# Mutating a nanobody against a glyoxalase

How can a binder cover exposed hydrophobic side chains while satisfying the polar groups between them? That is the problem posed by this site on a glyoxalase from Devosia ginsengisoli. Structures and outcomes alike are computed, with nothing measured in a laboratory.

Target sequence: MQTSSLYPLIQVGDVEATARFYETTLGFTRIFSSDWYVQLRAASEHPFEIALIDQDHDSIPEPARGPSRNVILSFYVEDAAAEYARLSDGALAIAQPLRDEVFGQRHFIAADPNGILLDIITPIEPDPEWLAANSA

Starting nanobody: EVQLVESGGGLVQPGGSLRLSCAASGYTSGIYLLGWYRQAPGKGREFVAAIMILDKIVYADSVKGRFTISRDNSKNTVYLQMNSLRAEDTAVYYCAAILPSDLDSPYWGQGTQVTVSS

Backbone model:
Amino acid sequence: MQTSSLYPLIQVGDVEATARFYETTLGFTRIFSSDWYVQLRAASEHPFEIALIDQDHDSIPEPARGPSRNVILSFYVEDAAAEYARLSDGALAIAQPLRDEVFGQRHFIAADPNGILLDIITPIEPDPEWLAANSA
Amino acid sequence: EVQLVESGGGLVQPGGSLRLSCAASGYTSGIYLLGWYRQAPGKGREFVAAIMILDKIVYADSVKGRFTISRDNSKNTVYLQMNSLRAEDTAVYYCAAILPSDLDSPYWGQGTQVTVSS
């Protein structure tokens, strides 16, 4: 299958409020907006996009209507600690505080207004013991 | 199946230089870590240097400032430039690849011998 574009479409209860969250908190830009659908582009040199849809919109098959759940959006950023400091003194829900993983990720996990997880990651030097354990 | 092919090993005098190459193939996803381990006679295999996801470069303390890891534009070949070589750098050097699908199961090349001897 040849694909010209790809983006997650997230079902939410309040499209406008969710769009404002992504714009103000994560620096997204609207590229299309309506009362039931918004297309957002990330602050990136690459054309990374997400979309928001009213969770009850009739273009969604009826059994699949409702809020999107159990999704993690992962963001590689230059300085996850700086983002954590910026965001942790506001109203943003922090699901997991900033921590370093032994395999070389510094990250924290936040939640958007709809409970979608936002994993904010910076690659770091791995734990020397993890590197040593992979010697076998 | 991931395949790793090393080249560039040899015999050099102390203070000399060598450049190792590793060509990686046979993977269907990105590589989490691509780099070098080494094994001296009678010792365990130890980490040397790697390029990780998003071009994060990591060196073992024992080689910092003397070794430089780099890769080509295709990102399928990594190089280890080894300068100011010492007797303790004598080892078999192994290319290693770690895939995102399994962070605890490296793929290994066959190894290339580096000998630093007067």

Numbering is sequential along each chain, not by an antibody scheme. The binder's CDR2 lies against target Y76 and P123 through P126, while CDR1, CDR3 and the framework meet target F103 and the helical region from W130 to S135. All mutations are in the binder, and each trial is compared with the working design, the best so far.

## Trial 1: L54H, K56R, L103W

Q: What do these changes in CDR2 and CDR3 do?

A: Predicted binding is greatly reduced, and no reliable pose emerges. Binder L54 packs against target Y76 and P123, binder K56 against target P123 and I124, and binder L103 against target F103. Added polarity or bulk may disturb these contacts, but no single mutation can be blamed.

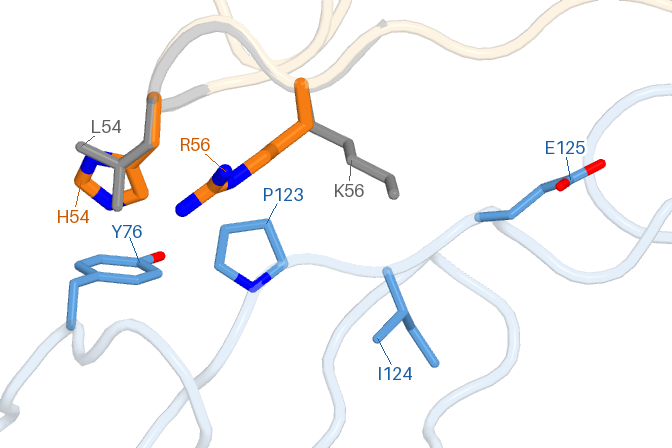
K56R and L54H overlaid on the earlier pose near target Y76, P123, I124 and E125, with old side chains gray, new ones orange and target residues blue. In every panel, a dashed line is a polar contact in that particular model; the text follows the consensus of the predictions, so the two can differ.

## Trial 2: S105G

Q: What happens when this CDR3 serine becomes glycine?

A: The variant is predicted to bind far more weakly, with no dependable pose. Binder S105 only grazes target N134, so contacts explain little. Glycine may make the loop too flexible.

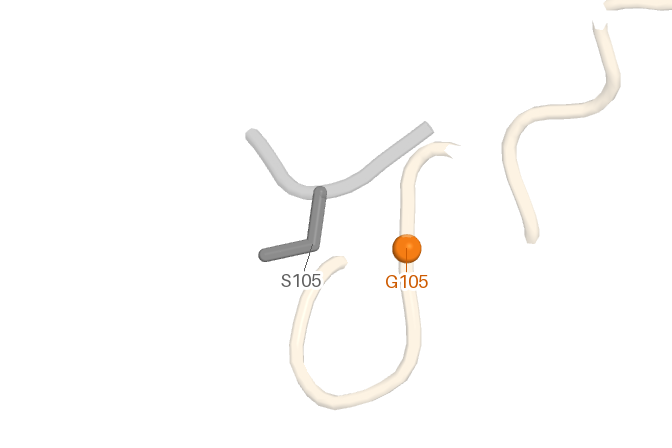
S105G overlaid on the earlier pose, with no target residue close enough to draw.

## Trial 3: I53L, D104E, S105A

Q: How do these conservative substitutions fare?

A: Predicted binding falls sharply, and the binder cannot be placed with confidence. Binder I53 rests on target Y76, while binder D104 and S105 brush the target helix. Altered side-chain shape or reach could be responsible.

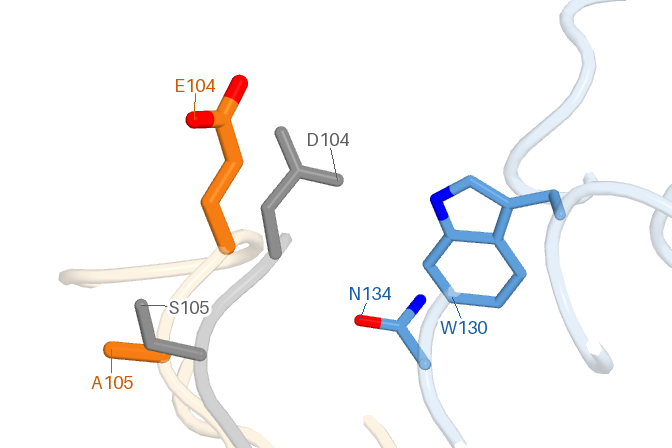
D104E and S105A overlaid on the earlier pose near target W130 and N134.

## Trial 4: I53P

Q: What does proline do here in CDR2?

A: The design is predicted to bind more tightly, and I53P joins the working design. Both residues pack against target Y76, so no new partner explains the gain. Proline may steady the loop while offering its ring to the aromatic side chain.

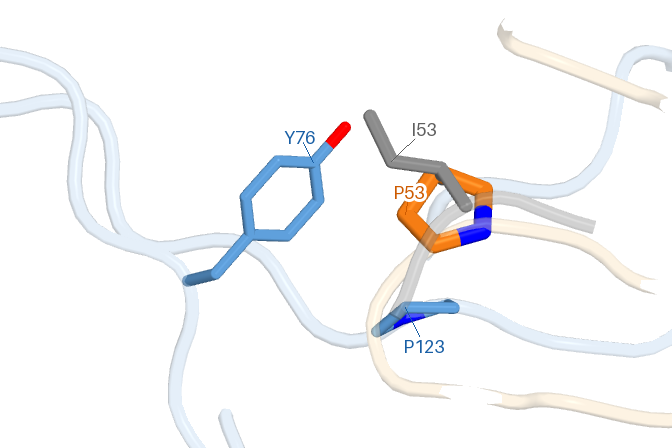
I53P beside target Y76 and P123.

## Trial 5: P53G, L54F, Y59L

Q: What follows from reshaping CDR2 this way?

A: Much weaker binding is predicted, without a credible pose. Glycine removes the ring that meets target Y76, and phenylalanine enlarges the neighboring contact with target Y76 and P123. Binder Y59 has no consistent target partner. Their separate effects are unknown.

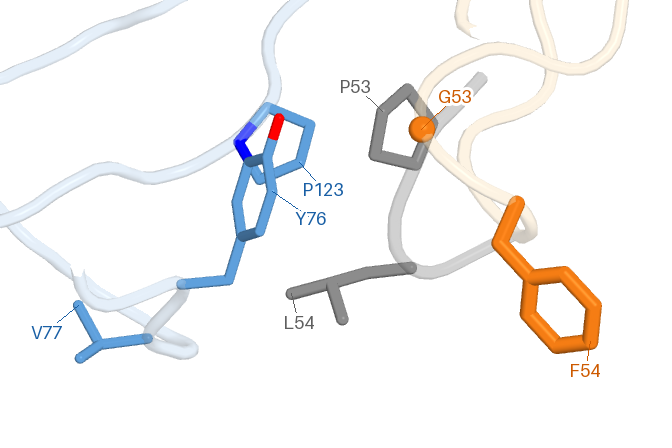
L54F and P53G overlaid on the earlier pose near target Y76, V77 and P123.

## Trial 6: M52L, P53T, I57K

Q: How does this set of CDR2 mutations compare?

A: Predicted binding is reduced. Binder L52 keeps methionine's contact with target P126, binder T53 still meets target Y76, and binder position 57 stays off the target. The contacts do not explain the decline, though losing proline's rigidity might.

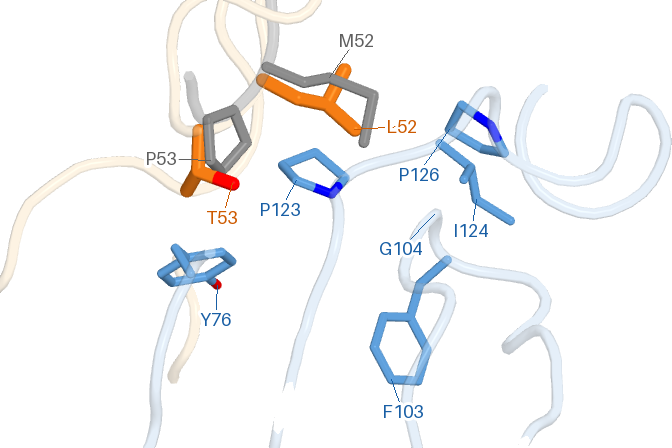
M52L and P53T near target Y76, F103, G104, P123, I124 and P126.

## Trial 7: M52L

Q: What does M52L do alone?

A: Predicted binding is essentially unchanged, and the working design keeps methionine. Similarly sized leucine also packs against target P126. This points to P53T, I57K or the combination as the cause of the previous decline.

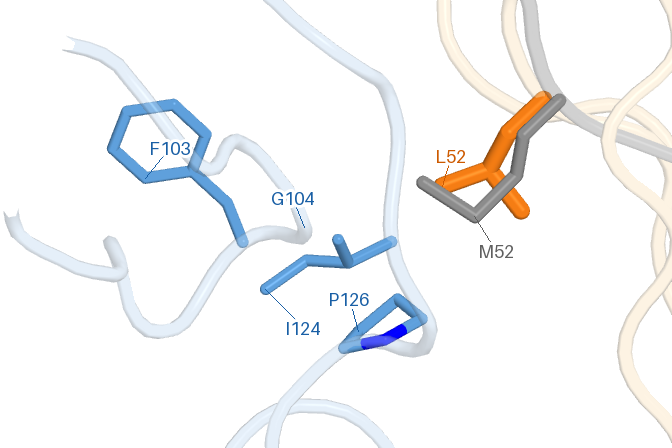
M52L near target F103, G104, I124 and P126.

## Trial 8: D102N

Q: Does this CDR3 charge matter?

A: The variant is predicted to bind about as tightly as before and is not kept. Neither the acid nor the amide consistently touches the target, which may explain the indifference.

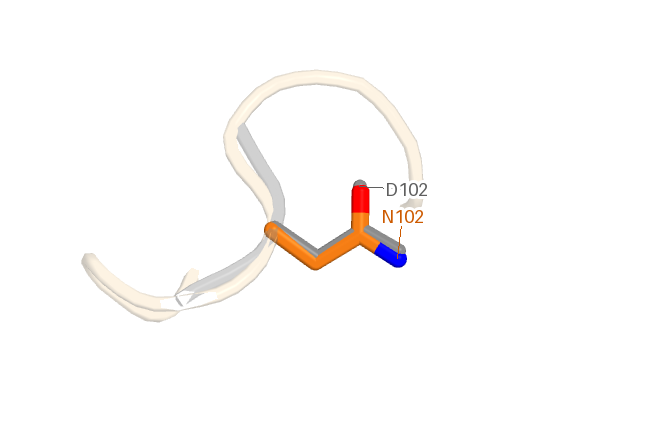
D102N, with no target residue close enough to draw.

## Trial 9: M52F

Q: How does an aromatic ring fare at binder position 52?

A: Predicted binding drops steeply, leaving no reliable pose. Methionine and leucine both fit against target P126, so hydrophobicity alone seems insufficient. The broad, rigid ring probably crowds this space.

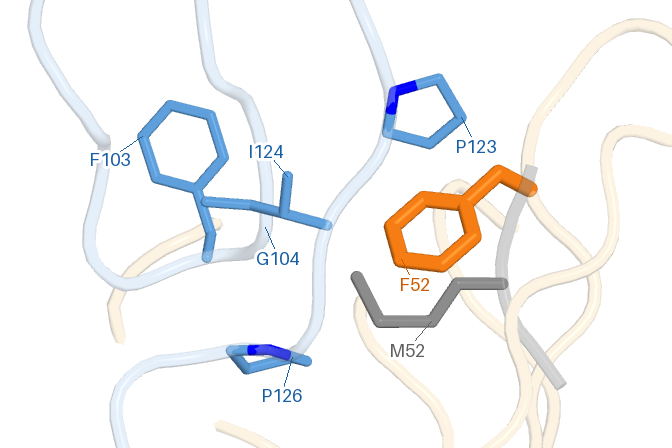
M52F near target F103, G104, P123, I124 and P126.

## Trial 10: D104S

Q: What does serine do at this CDR3 position?

A: Predicted binding stays about level, so D104S is not adopted. Aspartate grazes target W130 and N134, and the shorter serine only N134. Elsewhere, binder W108 gains contact with target A136, without evident benefit.

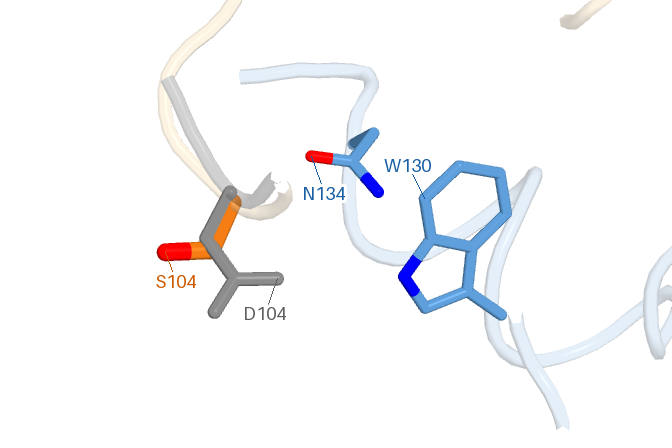
D104S near target W130 and N134.

## Trial 11: P53A, V58I, I98S

Q: What comes of changing these packing residues?

A: The variant is predicted to bind much more weakly and has no trustworthy pose. Besides removing the proline at target Y76, it enlarges binder V58, which meets target E125 and P126. It also puts a small polar group where binder I98 covers target W130 and N134. Any of these could contribute.

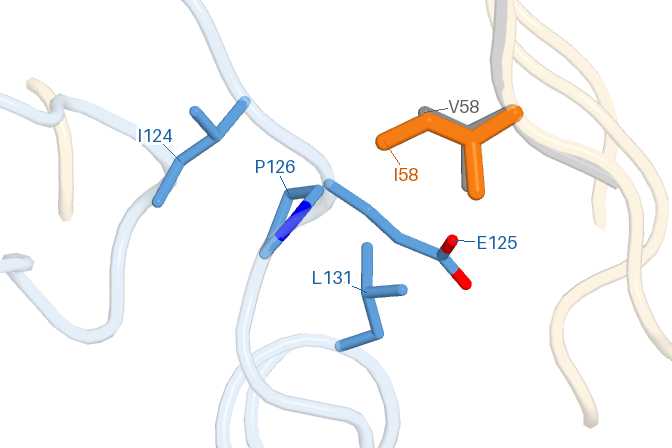
V58I overlaid on the earlier pose near target I124, E125, P126 and L131.

## Trial 12: Y32H, L103V, S105V

Q: How do these CDR1 and CDR3 mutations fare together?

A: Predicted binding is about the same, and none is kept. Binder H32 retains tyrosine's packing and hydrogen bond with target F103, but loses the bond to the target G104 backbone. Binder V103 still packs on target F103 and bonds to target N134 through its backbone, while binder V105 grazes that asparagine as serine does. Most contacts survive, which may explain the tolerance.

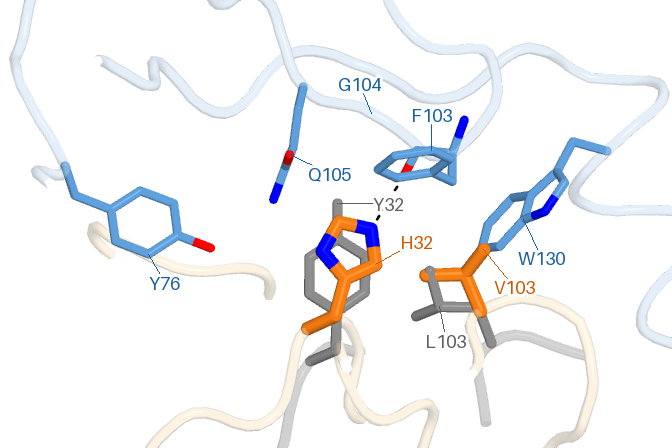
Y32H and L103V near target Y76, F103, G104, Q105 and W130.

## Trial 13: M52L, P53V, K56Y

Q: What is the effect of this CDR2 combination?

A: Predicted binding is far weaker, and no convincing pose appears. M52L is tolerated alone, so suspicion falls on losing the proline at target Y76, or on replacing flexible lysine with a ring beside target P123 and I124.

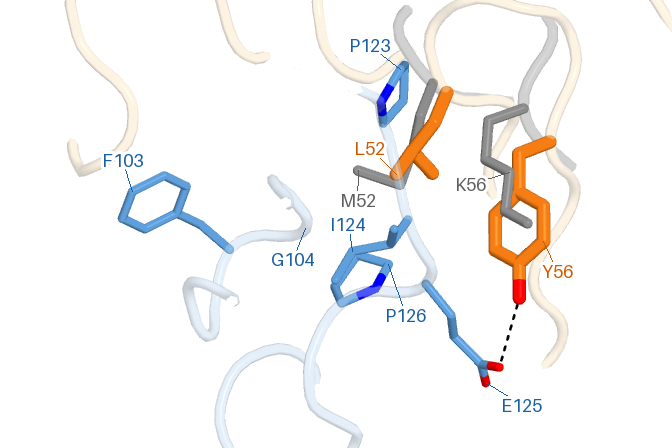
K56Y and M52L overlaid on the earlier pose near target F103, G104 and P123 through P126.

## Trial 14: M52W, L54W, I98H

Q: What do aromatic rings do at these aliphatic positions?

A: A large loss of binding is predicted, with no dependable pose. The original side chains cover target P126, Y76, P123, W130 and N134. Crowding would agree with the M52F result, although these mutations are not separated.

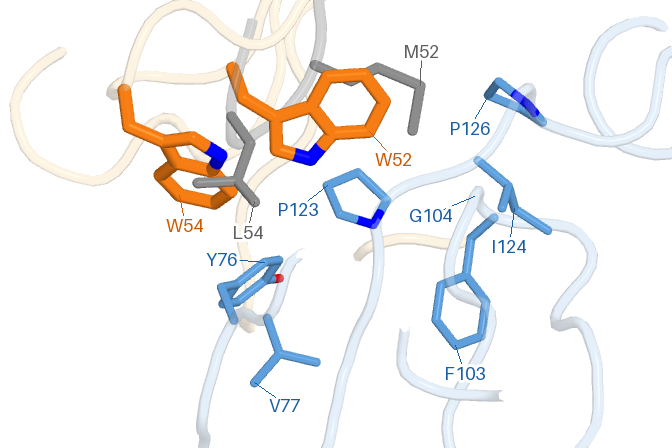
M52W and L54W overlaid on the earlier pose near target Y76, V77, F103, G104, P123, I124 and P126.

## Trial 15: I57E, P100R, D104N

Q: What do these polar substitutions in CDR2 and CDR3 do?

A: Predicted binding is improved, and all three enter the working design. Binder positions 57 and 100 have no consistent target contact before or after. Binder N104 forms a hydrogen bond to target W130, which aspartate only grazes. Hydrogen bonds also appear from the binder L103 backbone to target W130, and from binder R45 to the target S135 backbone. The amide may help seat CDR3, but its contribution is not isolated.

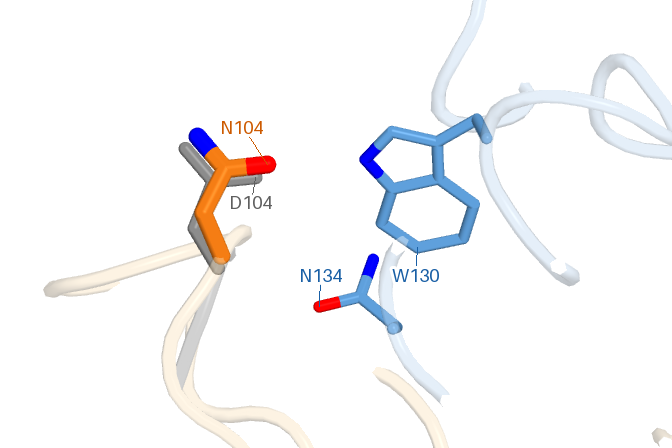
D104N beside target W130 and N134.

## What this target wants

The best design overall carries I53P, I57E, P100R and D104N. It is predicted to bind far more tightly than the start, with moderate confidence in the modelled interface.

Final nanobody: EVQLVESGGGLVQPGGSLRLSCAASGYTSGIYLLGWYRQAPGKGREFVAAIMPLDKEVYADSVKGRFTISRDNSKNTVYLQMNSLRAEDTAVYYCAAILRSDLNSPYWGQGTQVTVSS

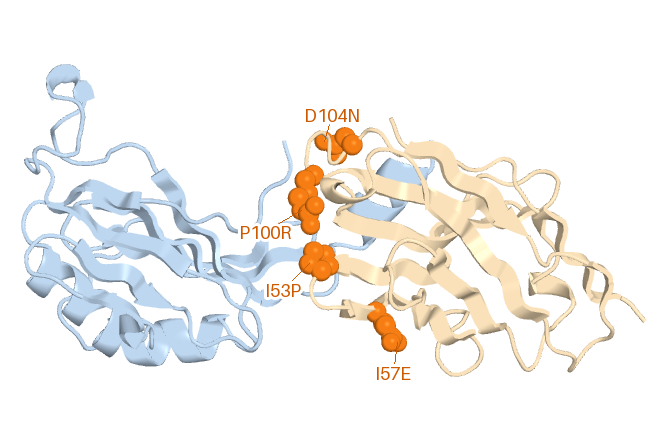
The final complex, with the target pale blue, the binder pale orange and side chains that differ from the start as orange spheres.

In CDR2, the predictions favor proline at binder position 53 against target Y76, and methionine or leucine at 52 against target P126. Binder L54, K56 and V58 complete this patch with nonaromatic packing, though none is tested alone.

At target F103, the predictions accept tyrosine or histidine at binder position 32, both able to pack and hydrogen-bond, and leucine or valine at 103. Around target W130, they favor the design with aliphatic cover from binder L33 and I98 and an amide at 104, accompanied by E57 and R100. Binder Y37, R45, F47, P106 and W108 meet target L131 and N134 through A136, but alternatives there are untested.

The clearest things to avoid are phenylalanine at binder position 52 and glycine at 105, each predicted to weaken binding greatly on its own. Combinations that remove binder P53 or add aromatic bulk to CDR2 also fare poorly in the predictions.